Nanobody substitutions against a bacterial DUF7768 protein

The target is a bacterial DUF7768 domain-containing protein: MKRVFICSPFAGDIERNVEVAKKLCRMAMDQGYAPFAPHLLYPRFVDDHDPQQRSAGISCGLAYMETCSEVWAFTGNGISKGMQQELSHAREIGQTIVEIHEVE

The starting nanobody is: QWQLVESGGGLVQAGGSLRLSCTASGFAVSDVISAWYRQTAGNEREWVAFILTDGSIAYAKSVKGRFTISRDNAKNTVYLQMNSLKPEDTAVYYCATKSPNTGSPYNDHWGQGTPVTVSS

Here is the predicted structure of the unmutated complex.
């Protein structure tokens, strides 16, 4: 089963951003992919207000990105700083990036 | 026998519109994920849009705000409404379908393609 990294916003309107991330994960599963959304996982046990913990969570997510076949980037609500880090890493390691602008 | 037949392609001036149709036979479009792809010469097929069995839709960034996918279950047809067309949209457009939640990302059925040429 092909793995896909879900790159979408978290910070800001967290409740809305979590719902979008969940929809992207559901769409990926329906499409036959194994989705990984670090921003649905790491905030459960990482304090995003602590810069060292936030940085560690991002690094863990990037380690899993390296095992994925591609990246799905939802850009319709803008590109956050965290997303910029993830997309920069994806480009560095030559990942295929599928840019999604709208989901309905 | 299962088939997908695309139609509606052709030559159009930049800024114009086309509506592509993809009619299925042998299975119901309501039971499958449907998608549009496009391919330019010398390149891999590019995903454009998909519609899930529950009606959820996603679009590629390259077509933002210009294309609309829809499904008519009574006609067993999936559509791609293409507005504000640009020369960069010139490609052969393919519809494809697959069963949902199988753990396979590959499409089960592909149409033959319908060519679209957008002149400047």
């Amino acid at each position: 089963m092909k793995r896909v990294f879900i790159c979408s916003p978290f910070a800001g309107d967290i409740e809305r951003n979590v719902e979008v991330a969940k929809k992207l994960c559901r769409m990926a599963m329906d499409q036959g992919y194994a989705p990984f959304a670090p921003h649905l996982l790491y905030p459960r046990f990482v304090d995003d207000h602590d810069p060292q913990q936030r940085s560690a969570g991002i690094s863990c997510g990037l380690a899993y990105m390296e095992t994925c076949s591609e990246v799905w980037a939802f850009t319709g609500n803008g590109i956050s700083k965290g997303m910029q880090q993830e997309l920069s890493h994806a480009r560095e390691i030559g990942q295929t990036i599928v840019e999604i602008h709208e989901v309905e | 026998q299962w088939q997908l037949v695309e139609s509606g392609g052709g030559l159009v001036q930049a800024g114009g519109s086309l509506r592509l149709s993809c009619t299925a036979s042998g299975f119901a479009v309501s039971d499958v994920i449907s998608a549009w792809y496009r391919q330019t010469a010398g390149n891999e097929r590019e995903w454009v849009a998909f519609i899930l069995t529950d009606g959820s839709i996603a679009y590629a960034k390259s077509v933002k705000g210009r294309f609309t996918i829809s499904r008519d279950n009574a006609k067993n047809t999936v559509y791609l409404q293409m507005n504000s067309l640009k020369p960069e949209d010139t490609a052969v457009y393919y519809c494809a379908t697959k069963s949902p939640n199988t753990g396979s990302p590959y499409n089960d059925h592909w149409g033959q393609g319908t060519p679209v040429t957008v002149s400047s």

The site includes a target helix bearing Met27, Asp30 and Gln31, loop residues Lys2 and Tyr33, and an acidic strand from Val98 to Glu104. Numbering is sequential along each chain and follows no antibody scheme. Every structure and outcome here is a model's prediction, with nothing measured in a lab. Each trial alters the parent sequence, meaning the best binder so far.

What happens with Ser56 to Ala, Pro105 to Ala and Tyr106 to Asp? In CDR3, Pro105 rests against target Lys2 and Tyr33, and Tyr106 grazes that lysine; in CDR2, Ser56 skims target Lys23, Met27 and Glu104. Predicted binding is stronger, and this becomes the parent sequence. Ala105 retains only the target Tyr33 contact. Asp106 may suit the nearby positive charge, but this trial cannot apportion credit.

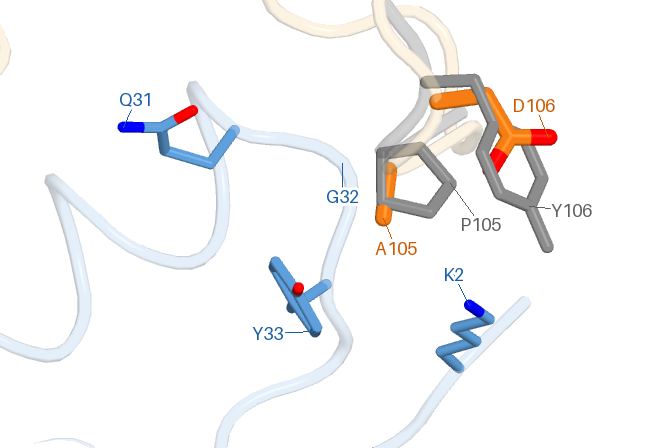
Pro105 to Ala and Tyr106 to Asp near target Lys2 and Tyr33, with old side chains gray, new ones orange and target residues blue. Throughout, dashed lines are the polar contacts of just the one model drawn; the text follows the consensus of the predictions, so the two can differ.

How do Phe50 to His, Tyr59 to Arg and Lys98 to His fare? In CDR2, Phe50 covers target Met27 and Gln31, while Tyr59 makes backbone hydrogen bonds with target His101 and Glu102. CDR3's Lys98 hydrogen-bonds to target Gln31. The variant is far less likely to bind, by the model, which cannot place it reliably. Disturbed helix contacts are one possible cause.

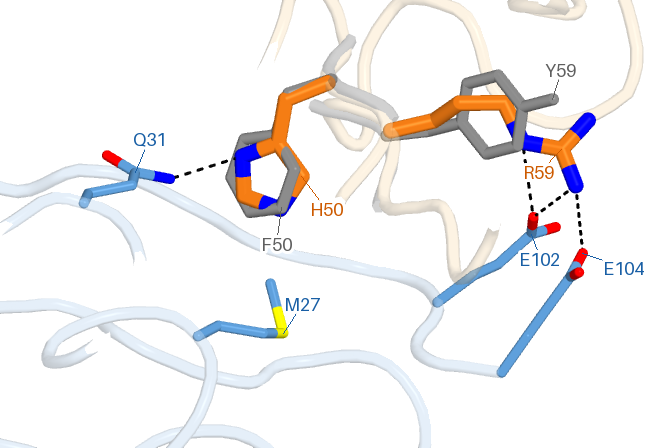
Tyr59 to Arg and Phe50 to His, with target Met27, Gln31 and Glu102.

What about Ala56 to His, Ile57 to Met and Ala58 to Asn in CDR2? Ile57 pairs its backbone with target Glu104, and both alanines touch the target lightly. Predicted binding is much weaker. No dependable pose emerges, though larger side chains might crowd the strand pairing.

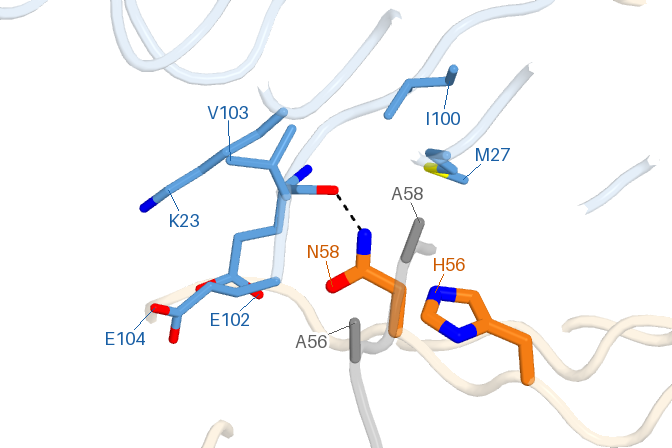
Ala58 to Asn and Ala56 to His, with target Met27, Ile100 and Glu104.

What does Tyr59 to Trp do alone? Besides its backbone bonds, the tyrosine lies against target Glu102. The substitution is predicted to be harmful. Tryptophan keeps these contacts and also reaches target Glu104, so the contacts do not explain the decline.

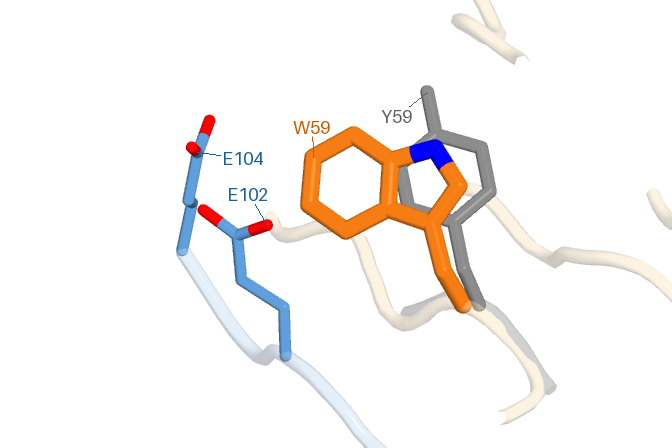
Tyr59 to Trp beside target Glu102 and Glu104.

What follows from Phe50 to Leu, Gly103 to Ser and Ala105 to Tyr? Phe50 sits on the target helix, CDR3's Gly103 brushes target Met1 and Gly32, and Ala105 meets target Tyr33. This is expected to be a far weaker binder. Its placement is uncertain, and no single substitution can be blamed.

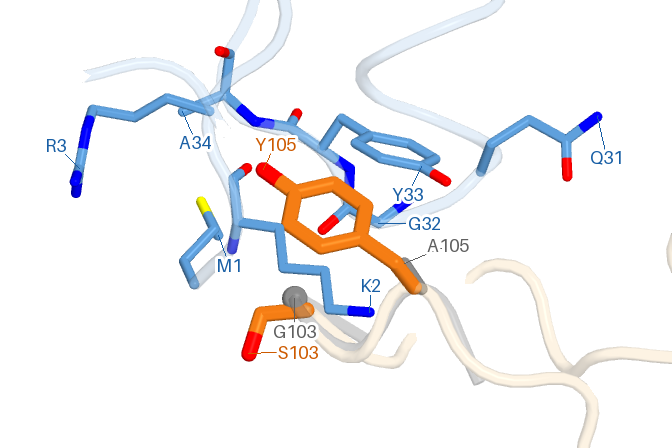
Ala105 to Tyr and Gly103 to Ser, overlaid on the parent's pose near target Met1, Gly32 and Tyr33.

How does Ala56 to Ser compare? The alanine only skims target Lys23, Met27 and Glu104. Predicted binding is about the same, and Ala56 stays. Serine makes the same light contacts, suggesting that the first trial's gain comes from position 105, 106 or both.

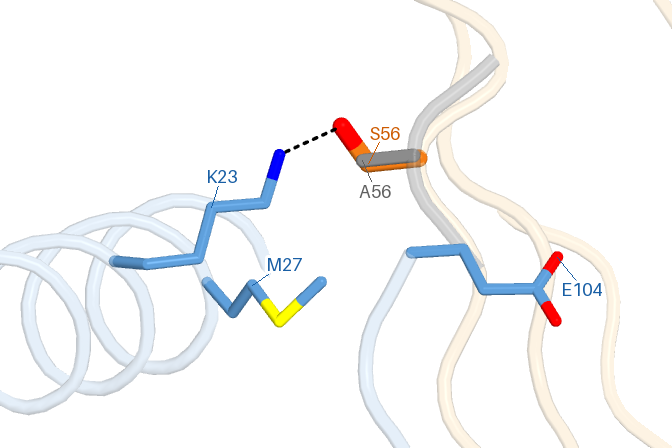
Ala56 to Ser near target Lys23, Met27 and Glu104.

What comes of Asn107 to Tyr, at a CDR3 position with no consistent target contact? It is predicted to boost binding and joins the parent sequence. Tyr107 hydrogen-bonds to target Gln31, and binder Asp106 gains a salt bridge to target Lys2. These gains apparently outweigh two costs: binder Asn101 loses its hydrogen bonds to target Arg26 and Asp30, and binder Asp54 approaches the like-charged Asp30.

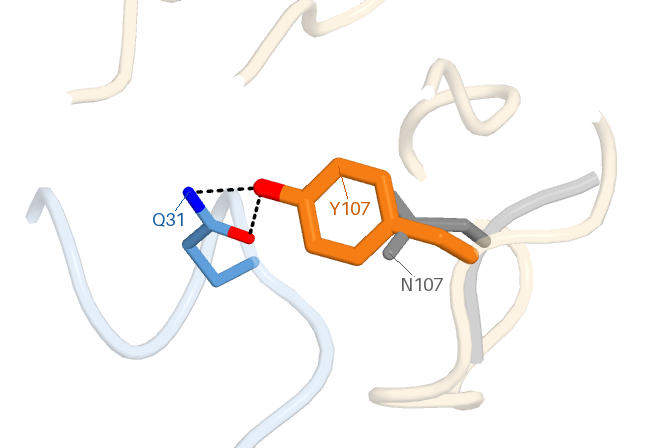
Asn107 to Tyr beside target Gln31.

How does Ala105 to Asn fare, where alanine rests on target Tyr33? Predicted binding is far weaker. Asparagine adds hydrogen bonds to the target backbone at Lys2 and Gly32, but binder Asp106 loses its salt bridge. The larger residue may disrupt its neighbor's pairing.

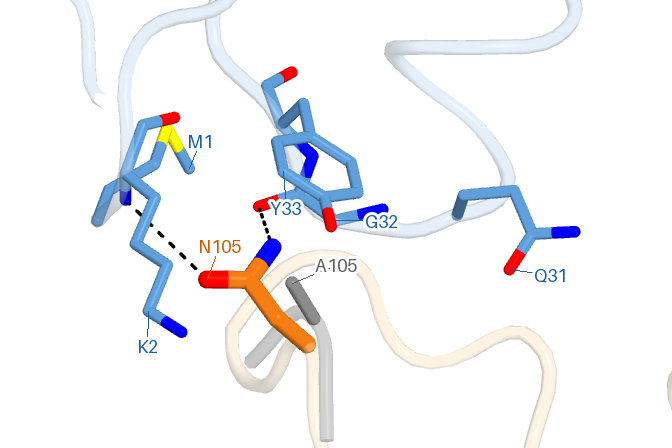
Ala105 to Asn with target Lys2, Gly32 and Tyr33.

What is the effect of Leu52 to Thr in CDR2? Leucine lies across target Met27, Asp30 and Gln31. The change is predicted to be very harmful. Threonine makes no lasting contact, and binder Lys98 and Tyr107 each lose a hydrogen bond to target Gln31, although binder Asn101 regains one to target Asp30. Threonine is probably too short and polar to cover the helix.

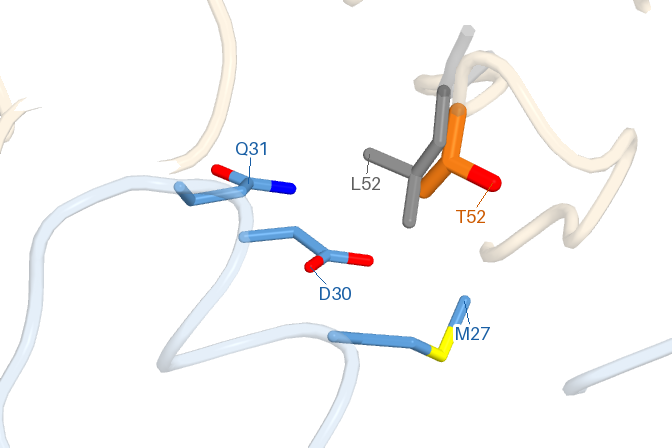
Leu52 to Thr with target Met27, Asp30 and Gln31.

And Tyr59 to Lys? Tyrosine leans on target Glu102 while its backbone pairs with the strand. This variant is more likely to bind, by the model, and becomes the parent sequence. Lysine preserves those contacts and adds a salt bridge to target Glu102, while binder Lys61 now touches target Thr75. A positive charge plausibly suits this acidic strand.

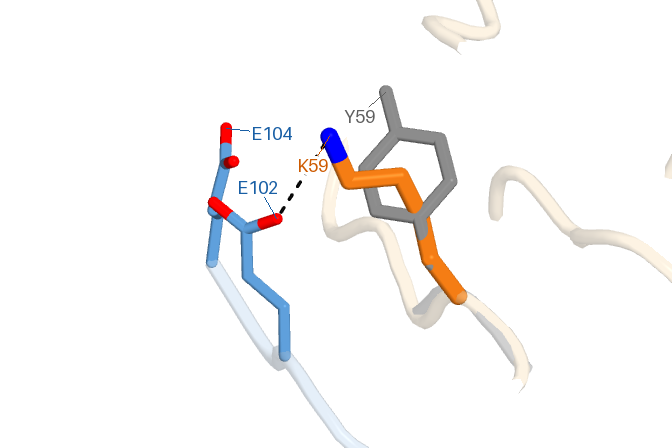
Tyr59 to Lys beside target Glu102 and Glu104.

What does Ala105 to Arg do at the contact with target Tyr33? It is predicted to diminish binding sharply. Arginine finds no stable partner. Binder Lys98 trades its hydrogen bond to the target Gln31 backbone for one to target Tyr33, binder Tyr107 loses its bond, and binder Phe50 reaches target Trp72. Bulk and positive charge near target Lys2 may shift the binder.

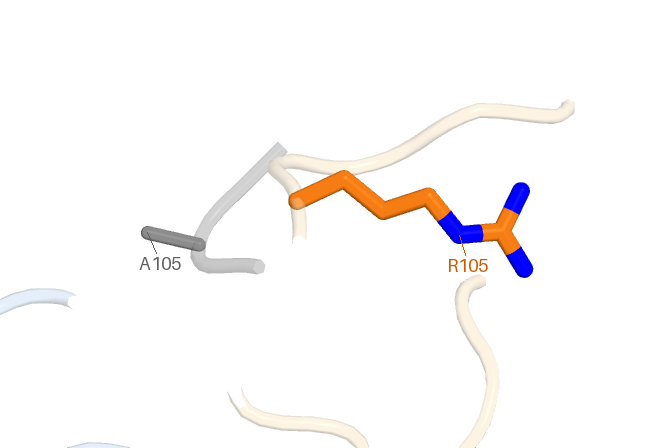
Ala105 to Arg, with the parent binder overlaid on the variant's pose.

How does Lys59 to Ser turn out, given lysine's salt bridge to target Glu102? The result is expected to be a weaker binder. Serine keeps the backbone bonds but loses the packing and the salt bridge, implying that the side chain contributes too.

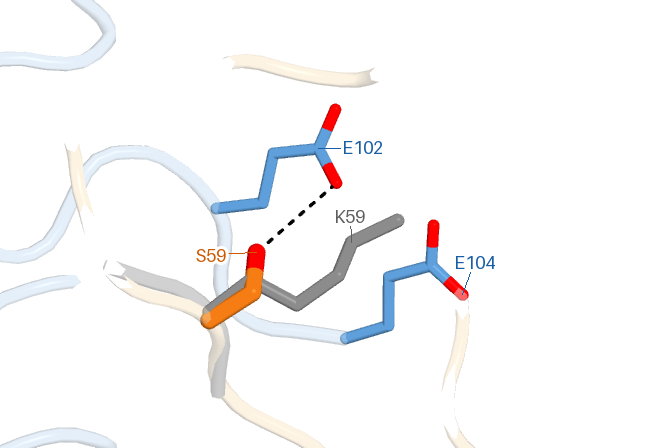
Lys59 to Ser beside target Glu102 and Glu104.

What about Ala105 to Glu, again where alanine meets target Tyr33? Predicted binding is weaker. Glutamate keeps that contact and forms a salt bridge with target Lys2, but binder Asp106 loses its own. Exchanging one bridge for another may only partly offset the added bulk.

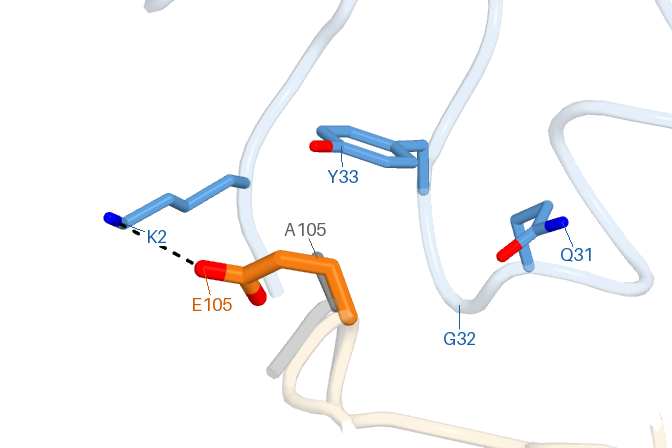
Ala105 to Glu with target Lys2 and Tyr33.

What results from Lys59 to Tyr, Lys98 to Arg and Thr102 to Gln? Lys59 pairs with target Glu102, Lys98 bonds to target Gln31, and CDR3's Thr102 has no regular partner. By the model, binding is much less likely, with no trustworthy pose. Tyr59 undoes an earlier gain, but the other substitutions' effects are unresolved.

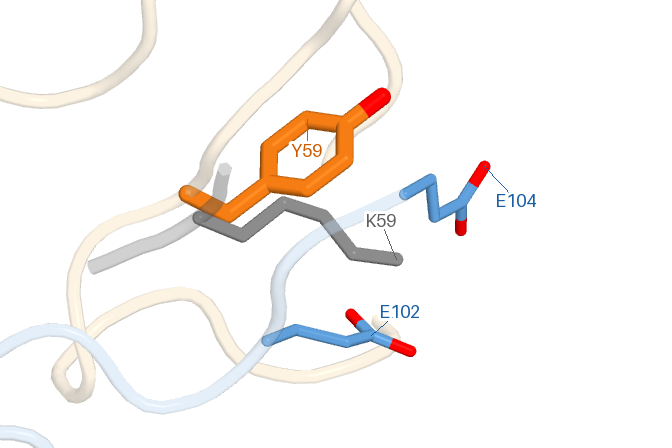
Lys59 to Tyr beside target Glu102 and Glu104.

How do Ile33 to Asp, Phe50 to Asn and Pro100 to Asp fare? CDR1's Ile33 touches target Gln31, Phe50 covers target Met27 and Gln31, and CDR3's Pro100 grazes target Asp30. Together they are predicted to be very harmful. The model settles on no clear arrangement; lost nonpolar packing and repulsion from target Asp30 are plausible causes.

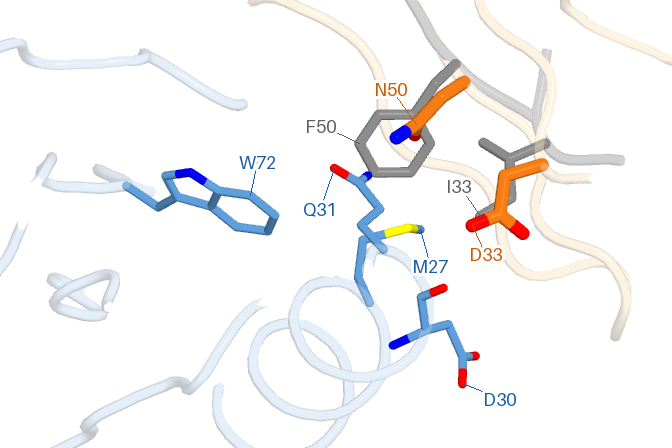
Phe50 to Asn and Ile33 to Asp, with target Met27, Asp30 and Gln31.

What does Phe50 to Tyr do, adding a hydroxyl to the ring over target Met27 and Gln31? Predicted binding is much weaker. Tyrosine keeps both contacts and hydrogen-bonds to target Gln31, and binder Asn101 gains a backbone bond to target Asp30, so the contacts offer no explanation. Partly burying the hydroxyl may be costly.

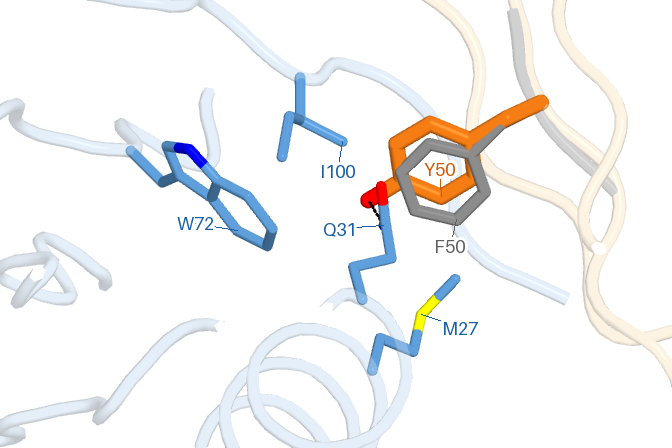
Phe50 to Tyr with target Met27, Gln31, Trp72 and Ile100.

How does Ala56 to Ser behave in this parent sequence, where alanine brushes target Met27 and Glu104? It is predicted to be harmless but brings no gain, so Ala56 remains. Serine hydrogen-bonds to target Lys23, and binder Ala58 settles against target Met27. The new bond may merely replace one to water.

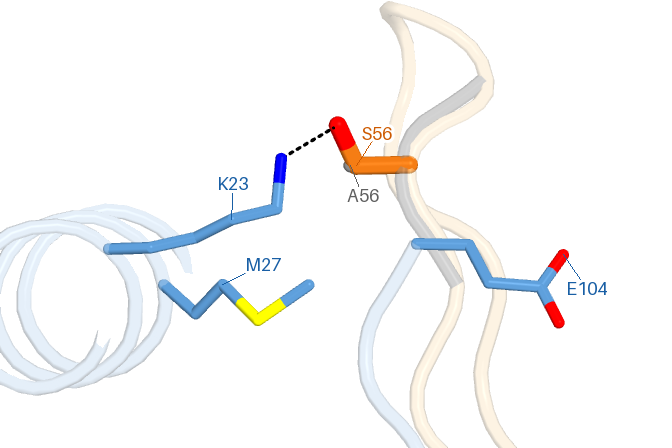
Ala56 to Ser with target Lys23, Met27 and Glu104.

What happens with Phe50 to His, Leu52 to Phe and Ala58 to Val? The first two cover the target helix, while Ala58 lightly touches target Met27 and the strand. This is expected to be a much weaker binder. No reliable pose is available, but reshaping three residues around target Met27 could spoil the fit.

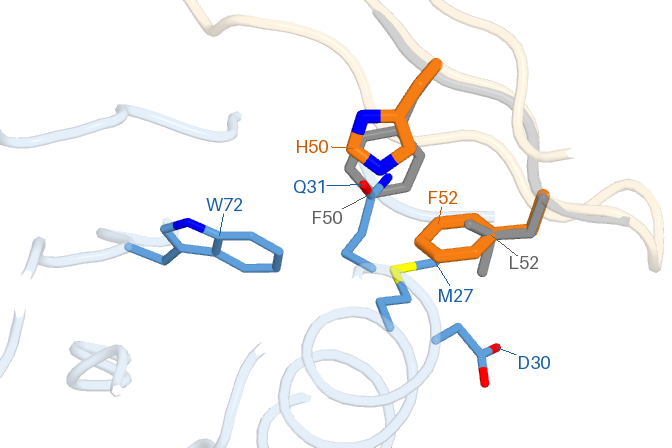
Leu52 to Phe and Phe50 to His, overlaid on the parent's pose near target Met27, Asp30 and Gln31.

What does Ala105 to Tyr do alone, replacing the methyl group against target Tyr33? It is predicted to diminish binding greatly. Tyrosine touches target Met1, Gly32 and Tyr33, but the binder loses the Asp106 salt bridge, the Tyr107 hydrogen bond and Lys61's contact with target Thr75. The ring probably displaces more useful interactions.

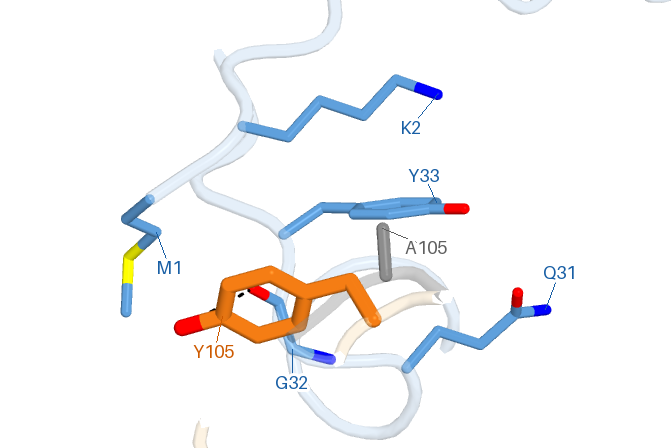
Ala105 to Tyr with target Met1, Gly32 and Tyr33.

The best design overall carries Ser56 to Ala, Tyr59 to Lys, Pro105 to Ala, Tyr106 to Asp and Asn107 to Tyr. Its predicted binding is far stronger than the start's, and its interface is modelled with confidence.

Its sequence is: QWQLVESGGGLVQAGGSLRLSCTASGFAVSDVISAWYRQTAGNEREWVAFILTDGAIAKAKSVKGRFTISRDNAKNTVYLQMNSLKPEDTAVYYCATKSPNTGSADYDHWGQGTPVTVSS

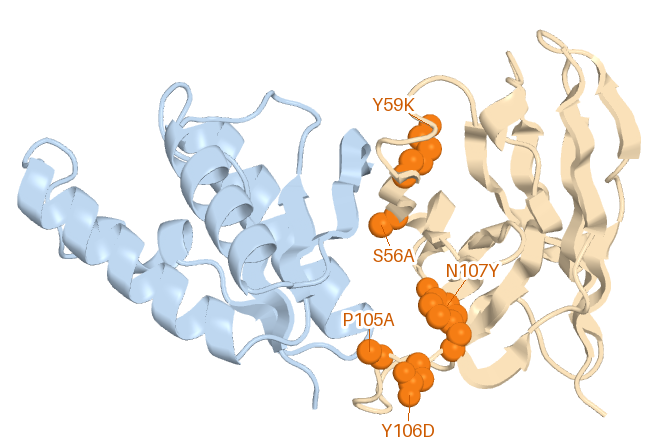
The final complex, with the target pale blue, the binder pale orange and side chains that differ from the start as orange spheres.

Against the target helix, the predictions favor nonpolar Phe50 and Leu52 on the binder, with Lys98 and Tyr107 hydrogen-bonding to target Gln31. Along the acidic strand, they favor backbone pairing through binder positions 57, 59 and 61, with lysine at 59 to meet target Glu102. Three further binder contacts persist without being tested singly: Ile33 on target Gln31, framework Trp47 on target Val98 and Ile100, and the salt bridge from framework Lys61 to target Glu99.

Near target Lys2 and Tyr33, the predictions prefer a small Ala105 beside an acidic Asp106 on the binder, while position 56 accepts alanine or serine. They disfavor larger residues at binder position 105, a hydroxyl on Phe50, threonine at 52, and tryptophan or serine at 59, even where such substitutions add contacts.